The target is ClpS, the ATP-dependent Clp protease adaptor protein from Saprospira, possibly represented here by a single domain. The binding site is a mostly helical surface in which acidic residues lie beside exposed nonpolar ones.

Target sequence: MWKEPAIFSQRKEYHEEEEVLLMDPLKDEIKLLVYNDDHNTFDWVIESFMEVCGHTSIQAEQLSYMIHFNGKAVVKTGTKAKLKPMKEALLDRGLSAVLED

The binder is an antibody Fv, numbered sequentially along each of its heavy and light chains.

Starting design: VH: EVQLQESGPSLVKPSQTLSLTCSVTGDSVTSGSLSWIRKFPGNKLEYMGYIDSKGDTYYHPSLKSRISITRDTSKNQHYLQLSSVTTEDTATYYCANSHRGYWGEGTLVTVSA VL: DIVLTQSPATLSVTPGDSVSLSCRASQSIDYFLHWYQQKSHESPRLLIKYASTLNSGIPSRFSGSGSGTDFTLSINSVETEDFGMYFCQQLFEYPYTFGGGTKLEIK

Backbone model:
Amino acid sequence: MWKEPAIFSQRKEYHEEEEVLLMDPLKDEIKLLVYNDDHNTFDWVIESFMEVCGHTSIQAEQLSYMIHFNGKAVVKTGTKAKLKPMKEALLDRGLSAVLED
Amino acid sequence: EVQLQESGPSLVKPSQTLSLTCSVTGDSVTSGSLSWIRKFPGNKLEYMGYIDSKGDTYYHPSLKSRISITRDTSKNQHYLQLSSVTTEDTATYYCANSHRGYWGEGTLVTVSA
Amino acid sequence: DIVLTQSPATLSVTPGDSVSLSCRASQSIDYFLHWYQQKSHESPRLLIKYASTLNSGIPSRFSGSGSGTDFTLSINSVETEDFGMYFCQQLFEYPYTFGGGTKLEIK
């Protein structure tokens, strides 16, 4: 069980909004995963994450290392409508992309 | 660098099957999928479909009953077949990788009696 | 199918002018739009990837902007080699449809 640090944890509780429709923020959230492969270059994978998913070069490099060493990583989360075109773009670029609920 | 080249007959008779080949060359290609696109007289472009690196296909619904996209990975070639053609199928046909934006030179196919 | 409407259909300009070409989608396509140039008897040339990313080898006078439904291709100081057809393609969902094109011609 994790505990928050006991130092200067500031929590502000306020009744600021009448009703933000309290949609479960994880409702309809799915994952875009990319699996490691033996035929793409590191640079190509990084470029693909930056262009297709909008990652920074640092984020794309970190994801590429995770995929290389762990076999896969979650590259993006979001709704199916948002992730599907990203998956198709990555597949067209030769990466092993899948959507997972 | 990737090069795409379409080949096949330039004249096809109505009711016959149009058959085209796309030859892919390049010493470092990691192409994911290959699309077929056609340009009608009057500059209208139509996305016809694709085949991906696993051999899975997508076909435009309006063509689904007449189109077949296949490949031979040993020859690095992709194939388009469009059956039961009419004069309305007269167009310049391209193979392309849509997300990478690489296009072949295109080949004009005329459907005429 | 997602419809892309390009405007104007024809744009007549003098070399040195700066111009903007419009592509409007019938529904949101986020940033999944490519811009192409096609000159007579040539293959399409990719200019802009995913709304705003300049393709390698394309002069910096070309730029793209927009997201969602409204997209713009800008050419800063048109050169004589820039005349030809320009079209957009959406890559948000299959079929990957194209706009009707804008002809850029010399005034």
């Amino acid at each position: 069980m994790w505990k928050e640090p006991a130092i200067f944890s500031q929590r502000k509780e306020y009744h600021e909004e009448e009703e933000v429709l309290l949609m479960d923020p994880l409702k309809d959230e799915i994952k875009l995963l990319v699996y490691n492969d033996d035929h793409n270059t590191f640079d190509w994978v990084i470029e693909s994450f930056m262009e297709v998913c909008g990652h920074t070069s640092i984020q794309a490099e970190q994801l590429s290392y995770m995929i290389h060493f762990n076999g896969k990583a979650v590259v993006k989360t979001g709704t199916k409508a948002k992730l599907k075109p990203m998956k198709e773009a990555l597949l067209d670029r030769g990466l092993s992309a899948v959507l997972e609920d | 660098e990737v090069q795409l080249q379409e080949s096949g007959p330039s004249l096809v008779k109505p009711s016959q099957t149009l058959s085209l080949t796309c030859s892919v060359t390049g010493d470092s290609v990691t192409s994911g999928s290959l699309s077929w696109i056609r340009k009608f007289p009057g500059n209208k472009l139509e996305y016809m479909g694709y085949i991906d690196s696993k051999g899975d296909t997508y076909y435009h619904p309006s063509l689904k009953s007449r189109i077949s996209i296949t490949r031979d990975t040993s020859k690095n070639q992709h194939y388009l077949q469009l059956s039961s053609v009419t004069t309305e199928d007269t167009a310049t046909y391209y193979c392309a990788n849509s997300h990478r934006g690489y296009w072949g030179e295109g080949t004009l196919v005329t459907v005429s009696a | 199918d997602i419809v892309l409407t390009q405007s104007p259909a024809t744009l007549s300009v003098t070399p040195g002018d700066s111009v903007s070409l419009s592509c409007r989608a019938s529904q949101s396509i986020d940033y999944f739009l490519h811009w192409y140039q096609q000159k007579s008897h040539e293959s399409p040339r990719l200019l802009i990837k995913y709304a705003s990313t300049l393709n390698s080898g394309i002069p910096s006078r070309f730029s793209g902007s927009g997201s969602g439904t409204d997209f713009t291709l800008s050419i800063n100081s048109v050169e004589t080699e820039d005349f030809g057809m320009y079209f957009c393609q959406q890559l948000f969902e299959y079929p990957y449809t194209f706009g009707g094109g804008t002809k850029l011609e010399i005034k």

At the outset, the heavy chain meets target W44, A89 and D92, while the light chain reaches target E47, E51, V52, P85, M86 and E88. All structures and outcomes described here come from computation, not laboratory measurement. Each candidate is built from and compared with the working design, the best one so far.

## Methionine at heavy 100

The first replacement is heavy R100->M in CDR-H3, where arginine lies against target W44. The interface is predicted to be far less stable, and no reliable pose emerges. Methionine is long and flexible but uncharged, so a positive group may matter beside this aromatic ring.

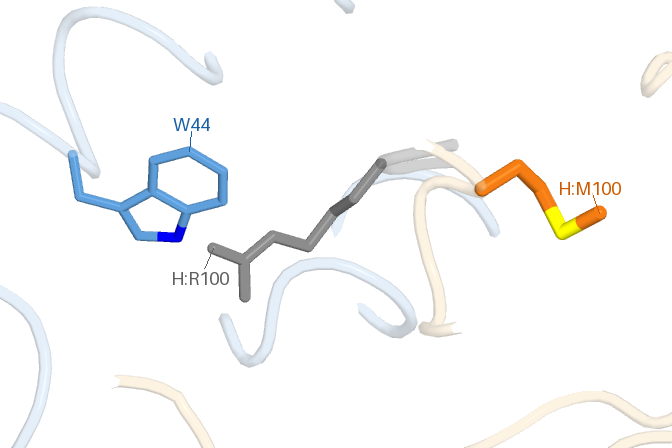
Heavy R100->M is overlaid on the earlier pose beside target W44, with the old side chain gray, the new one orange and the target blue. These views use one predicted model apiece and draw its polar contacts as dashes; the text follows the consensus of the predictions, so the two can differ.

## Proline at light 91

Light L91->P changes a CDR-L3 residue that only grazes target P85. Predicted binding is far worse than that of the working design, with no dependable pose. So faint a contact hardly explains the loss, but proline may distort the loop's backbone.

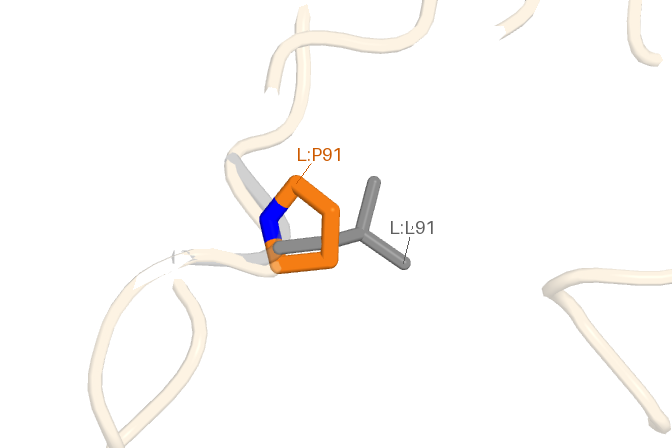
Light L91->P is overlaid on the earlier pose, with no target residue near enough to draw.

## Lysine at heavy 100

Heavy R100->K alters the side chain resting on target W44. The replacement is predicted to be highly beneficial, and this candidate becomes the working design. Lysine keeps that contact and also meets target R93. Elsewhere, heavy S31 and S33 gain backbone hydrogen bonds to target G94 and D92 respectively, and light Y50 bonds to target R93. A smaller charged tip plausibly lets the surrounding loops settle closer.

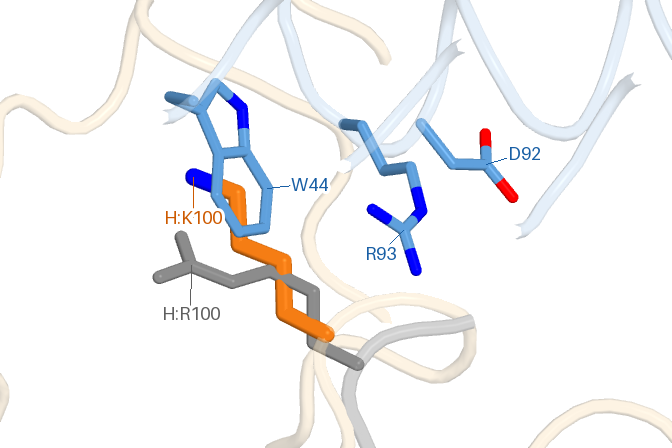
Heavy R100->K is shown with target W44, D92 and R93.

## Valine at light 92

Light F92->V replaces a CDR-L3 ring lying on target P85. Modelled binding drops sharply. Valine still touches the proline, but its short, branched side chain probably covers it less well.

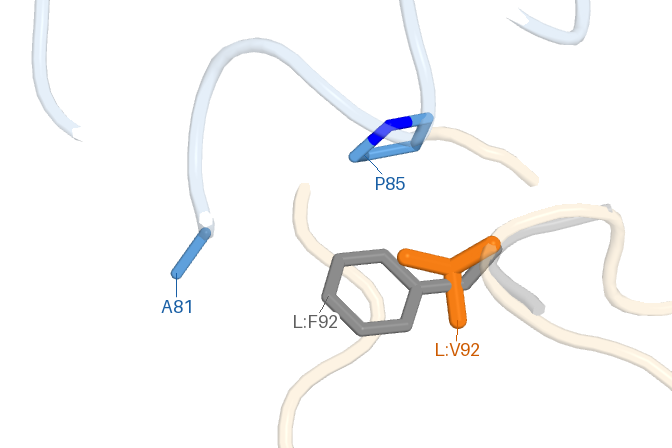
Light F92->V is shown with target A81 and P85.

## Tryptophan at light 50

Light Y50->W changes a CDR-L2 tyrosine that contacts target E51 and V52 and hydrogen-bonds to target R93. The computed interface is much less stable and has no trustworthy pose. Tryptophan lacks the hydroxyl and may be too bulky for this space.

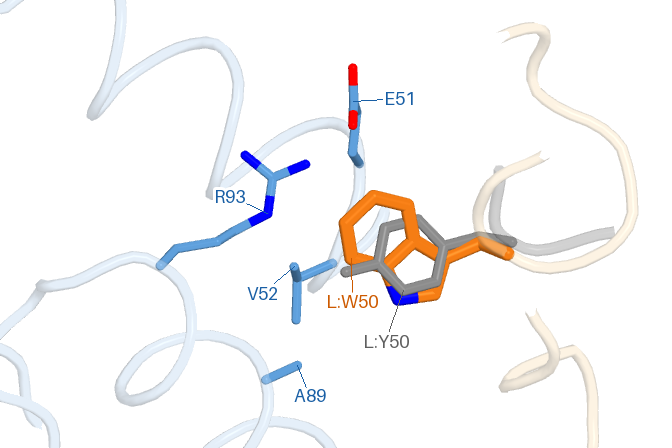
Light Y50->W is shown with target E51, V52, A89 and R93.

## Heavy 54 with light 53 and 94

This candidate combines heavy K54->R, light T53->Q and light Y94->R. The lysine has no lasting contact, the threonine brushes target E51, and the tyrosine rests on target E88. Predicted binding is better than the working design's, and all three replacements are carried forward.

Heavy R54 grazes target L91, light Q53 hydrogen-bonds to the backbone of target E51, and light R94 forms a salt bridge with target E88. These gains apparently outweigh the loss of the heavy S31 and light Y50 hydrogen bonds and of a salt bridge from light K49 to target E47. This comparison alone cannot apportion the credit.

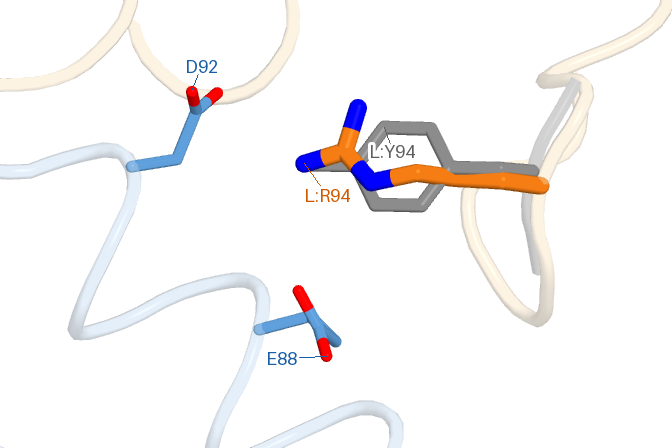
Light Y94->R is shown with target E88 and D92.

## Heavy 32 with light 32 and 53

Heavy G32->Q, light F32->W and light Q53->K enter together. The glycine skims target L91 through G94, the phenylalanine covers target P85 and M86, and the glutamine bonds to the backbone of target E51. The combination is predicted to be harmful. Light W32 extends to target A89, but heavy Q32 grazes only target D92, and light K53 touches target E51 without the hydrogen bond. That lost bond or added bulk could be responsible.

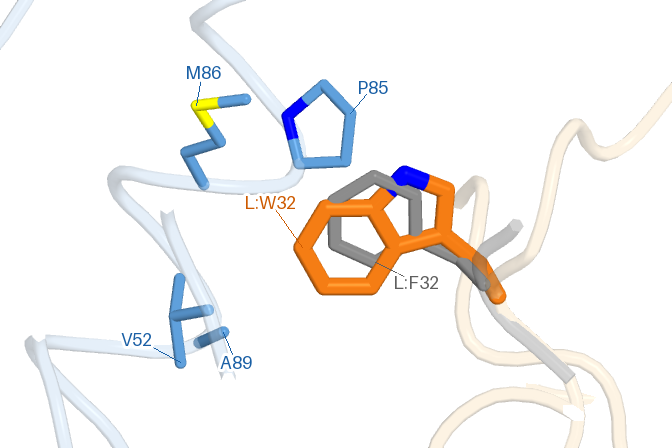
Light F32->W is shown with target V52, P85, M86 and A89.

## Arginine at light 50

Light Y50->R replaces the ring lying against target E51 and V52. Expected binding falls steeply, and the pose becomes uncertain. Although arginine could pair with the glutamate, its failure alongside tryptophan's suggests that this position depends on tyrosine's particular size and shape.

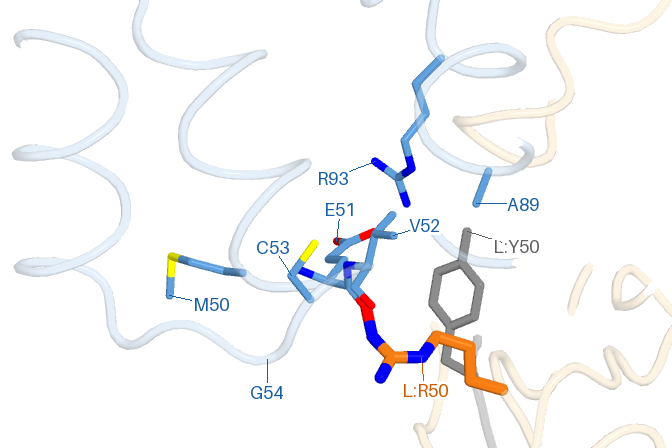
Light Y50->R is shown with target M50 through G54, A89 and R93.

## Heavy 33 with light 30 and 92

The replacements are heavy S33->N, light D30->V and light F92->T. The serine hydrogen-bonds to target D92, the aspartate brushes target K82, and the phenylalanine covers target P85. The modelled interface is far less stable. Heavy N33 still bonds to target D92 and light T92 still touches the proline, while light V30 has no steady partner. Given the valine result, shrinking light 92 is a plausible cause, though it is not isolated.

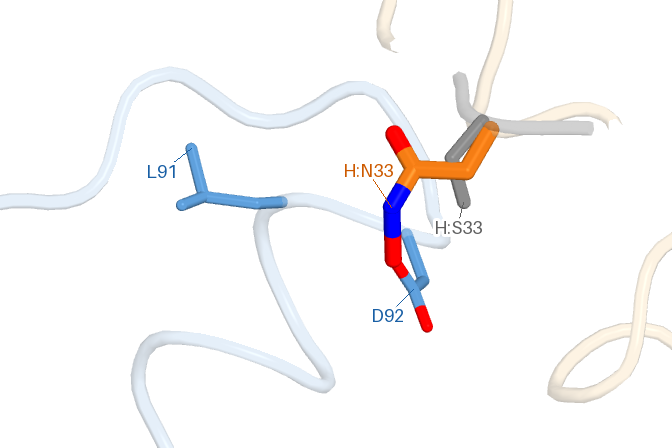
Heavy S33->N is shown with target L91 and D92.

## Heavy 33 and 97 with light 49

This candidate carries heavy S33->K, heavy N97->Y and light K49->Y. The serine and asparagine hydrogen-bond to target D92, the latter through the target's backbone, and the framework lysine forms a salt bridge with target E51. Computed binding is much worse than the working design's, with no reliable pose. Several polar contacts are disturbed at once, so no single replacement can be blamed.

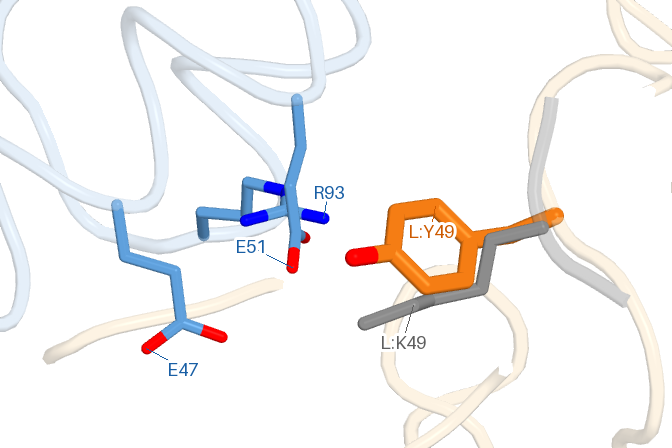
Light K49->Y is overlaid on the earlier pose beside target E47, E51 and R93.

## Asparagine at heavy 54

Heavy R54->N shortens a CDR-H2 residue that just reaches target L91. The change is predicted to be inconsequential, and arginine stays. Asparagine makes no lasting contact, suggesting that this position contributes little in the current pose.

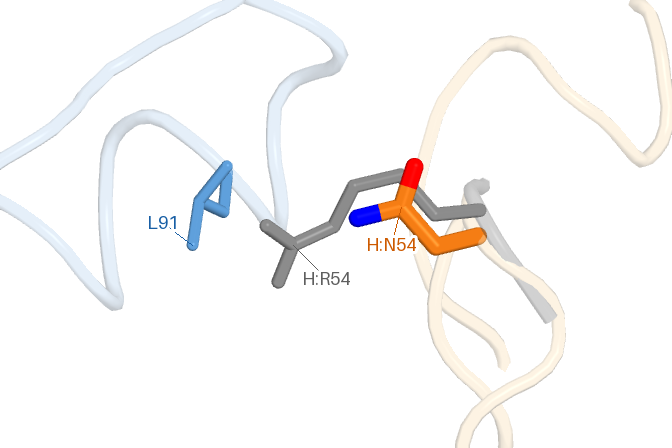
Heavy R54->N is shown with target L91.

## Phenylalanine at light 94

Light R94->F replaces the salt-bridge partner of target E88. Predicted binding drops. Phenylalanine finds no steady contact, and although heavy H99 gains a hydrogen bond to target D92, light K49 comes close to the like charge of target R93. The result suggests that light 94 is better served by a positive charge than by a ring.

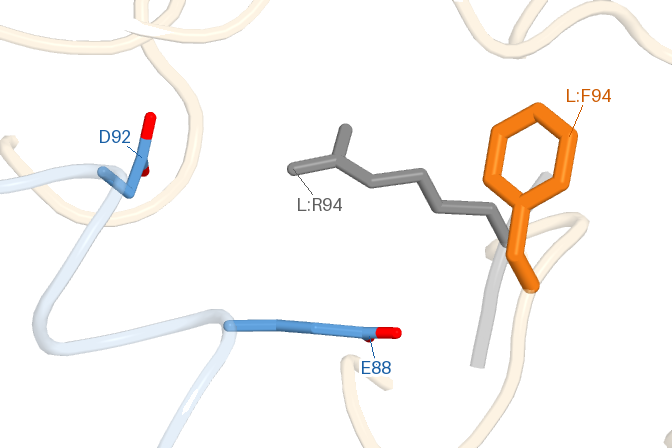
Light R94->F is shown with target E88 and D92.

## Glutamate at light 53

Light Q53->E changes the CDR-L2 amide that bonds to the backbone of target E51. The interface is expected to be far less stable. Glutamate has nearly the same shape and still touches target E51, but it cannot donate the hydrogen bond, and the neighboring negative charges probably repel.

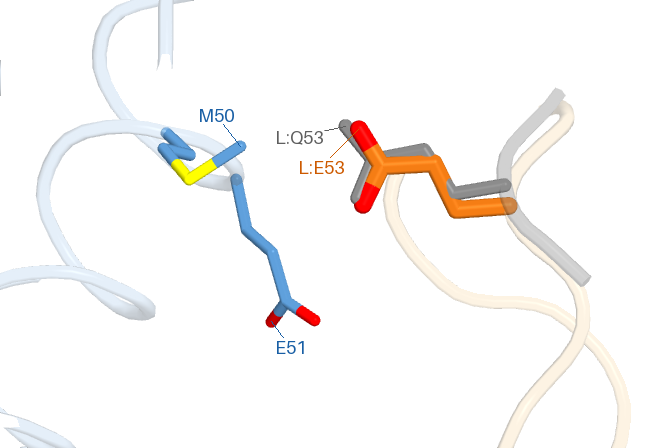
Light Q53->E is shown with target M50 and E51.

## Glycine at heavy 31

Heavy S31->G removes a CDR-H1 side chain resting on target H39. Modelled binding is on par with that of the working design, which keeps serine. Glycine skims target N40, W44 and R93, while heavy G32 gains a backbone hydrogen bond to target R93, perhaps offsetting the lost packing.

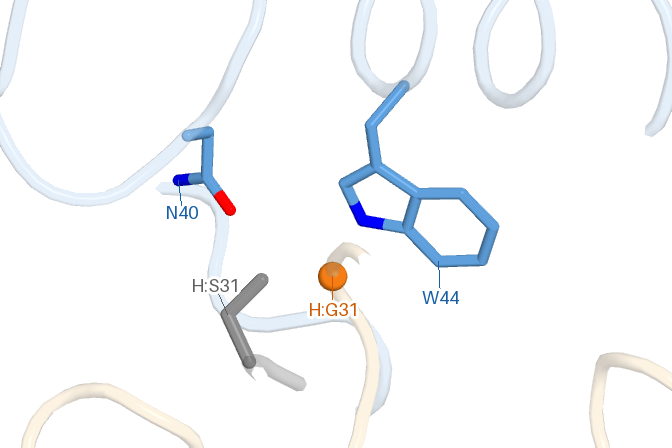
Heavy S31->G is shown with target N40 and W44, the old binder overlaid on the new pose.

## Heavy 33 and 98 with light 92

Heavy S33->R, heavy S98->G and light F92->L are tested together. Heavy S33 bonds to target D92, heavy S98 has no stable contact, and light F92 covers target P85. The set is predicted to make little difference and is not retained. Heavy R33 forms a salt bridge with target E88 and a backbone hydrogen bond with target D92, heavy G98 stays out of contact, and light L92 keeps touching the proline. Leucine may be large enough here, or the arginine's gains may mask a loss.

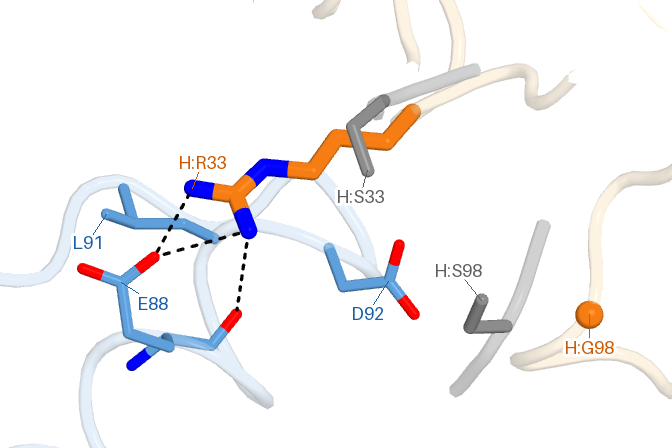
Heavy S33->R and S98->G are shown with target E88, L91 and D92.

## Heavy 100 with light 31 and 53

This candidate has heavy K100->R, light Y31->E and light Q53->E. The lysine contacts target W44 and R93, while the tyrosine and glutamine bond to the backbones of target V52 and E51 respectively. Computed binding drops sharply. Heavy R100 retains only target W44, light E31 loses steady contact, and light E53 faces the negative charge of target E51. Earlier single replacements already disfavor heavy R100 and light E53, leaving the cost of light E31 unknown.

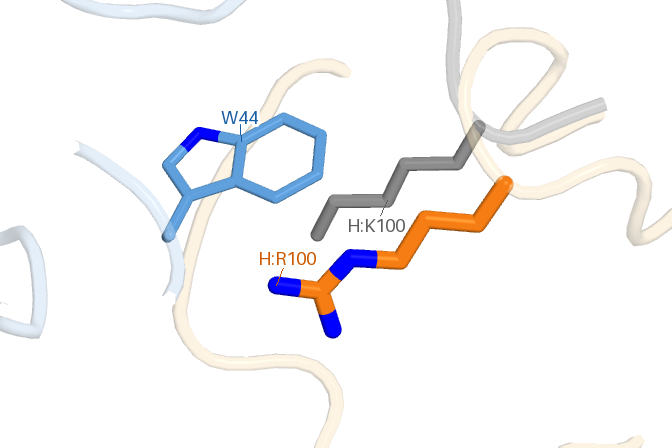
Heavy K100->R is shown with target W44, the old binder overlaid on the new pose.

## Asparagine at heavy 52

Heavy D52->N changes a CDR-H2 aspartate with no lasting target contact. The predicted interface is more stable, and the replacement joins the working design. Asparagine hydrogen-bonds to the backbone of target L91 and rests on target G94, while heavy R54 gains a hydrogen bond to target S96. The amide probably helps by supplying a donor and removing negative charge near target D92.

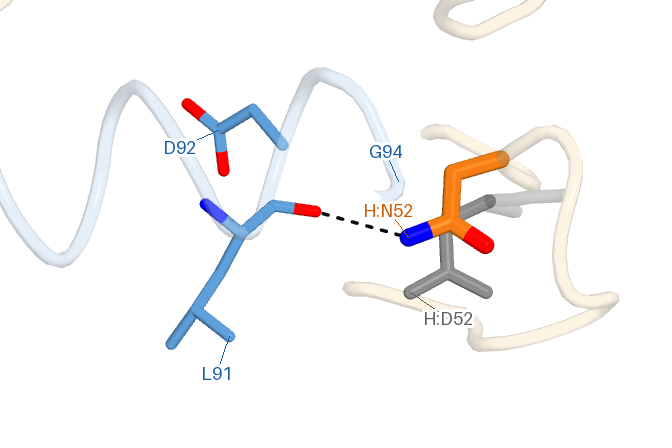
Heavy D52->N is shown with target L91, D92 and G94, the old binder overlaid on the new pose.

## What the target favors

The best design carries heavy D52->N, K54->R and R100->K with light T53->Q and Y94->R. It is predicted to bind far better than the starting design, and its interface is modelled with confidence.

Final design: VH: EVQLQESGPSLVKPSQTLSLTCSVTGDSVTSGSLSWIRKFPGNKLEYMGYINSRGDTYYHPSLKSRISITRDTSKNQHYLQLSSVTTEDTATYYCANSHKGYWGEGTLVTVSA VL: DIVLTQSPATLSVTPGDSVSLSCRASQSIDYFLHWYQQKSHESPRLLIKYASQLNSGIPSRFSGSGSGTDFTLSINSVETEDFGMYFCQQLFERPYTFGGGTKLEIK

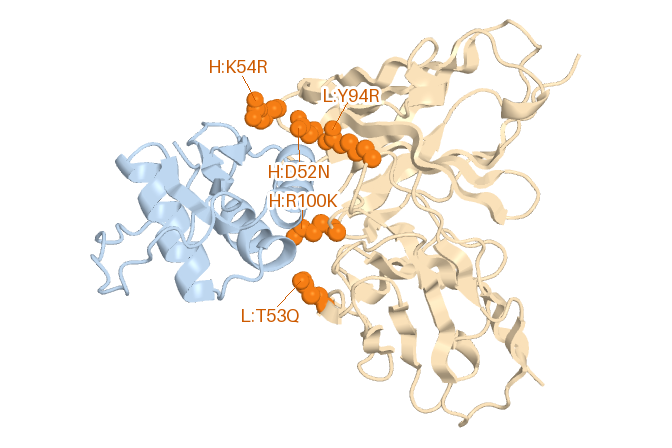
The final complex shows the target in pale blue and the binder in pale orange, with side chains that differ from the start as orange spheres.

The predictions favor well-placed positive charges against this acidic surface. Heavy 100 prefers lysine, which in the final model rests on target W44 and pairs with target E47. Light 94 suits arginine, which bridges to target E88 and D92, while light K49 pairs with target E51. Neutral amides at heavy 52 and light 53 donate hydrogen bonds to the target's backbone. Target D92 also bonds to heavy Y50 and light Y96 and contacts heavy H99, though these positions are untested.

For packing, the predictions favor tyrosine at light 50 against target E51 and V52, and a large nonpolar side chain at light 92 over target P85, alongside light F32. Heavy 31 and 54 appear more tolerant. They disfavor acids at heavy 52 and light 53, methionine or arginine at heavy 100, proline at light 91, small side chains at light 92, phenylalanine at light 94, and tryptophan or arginine at light 50.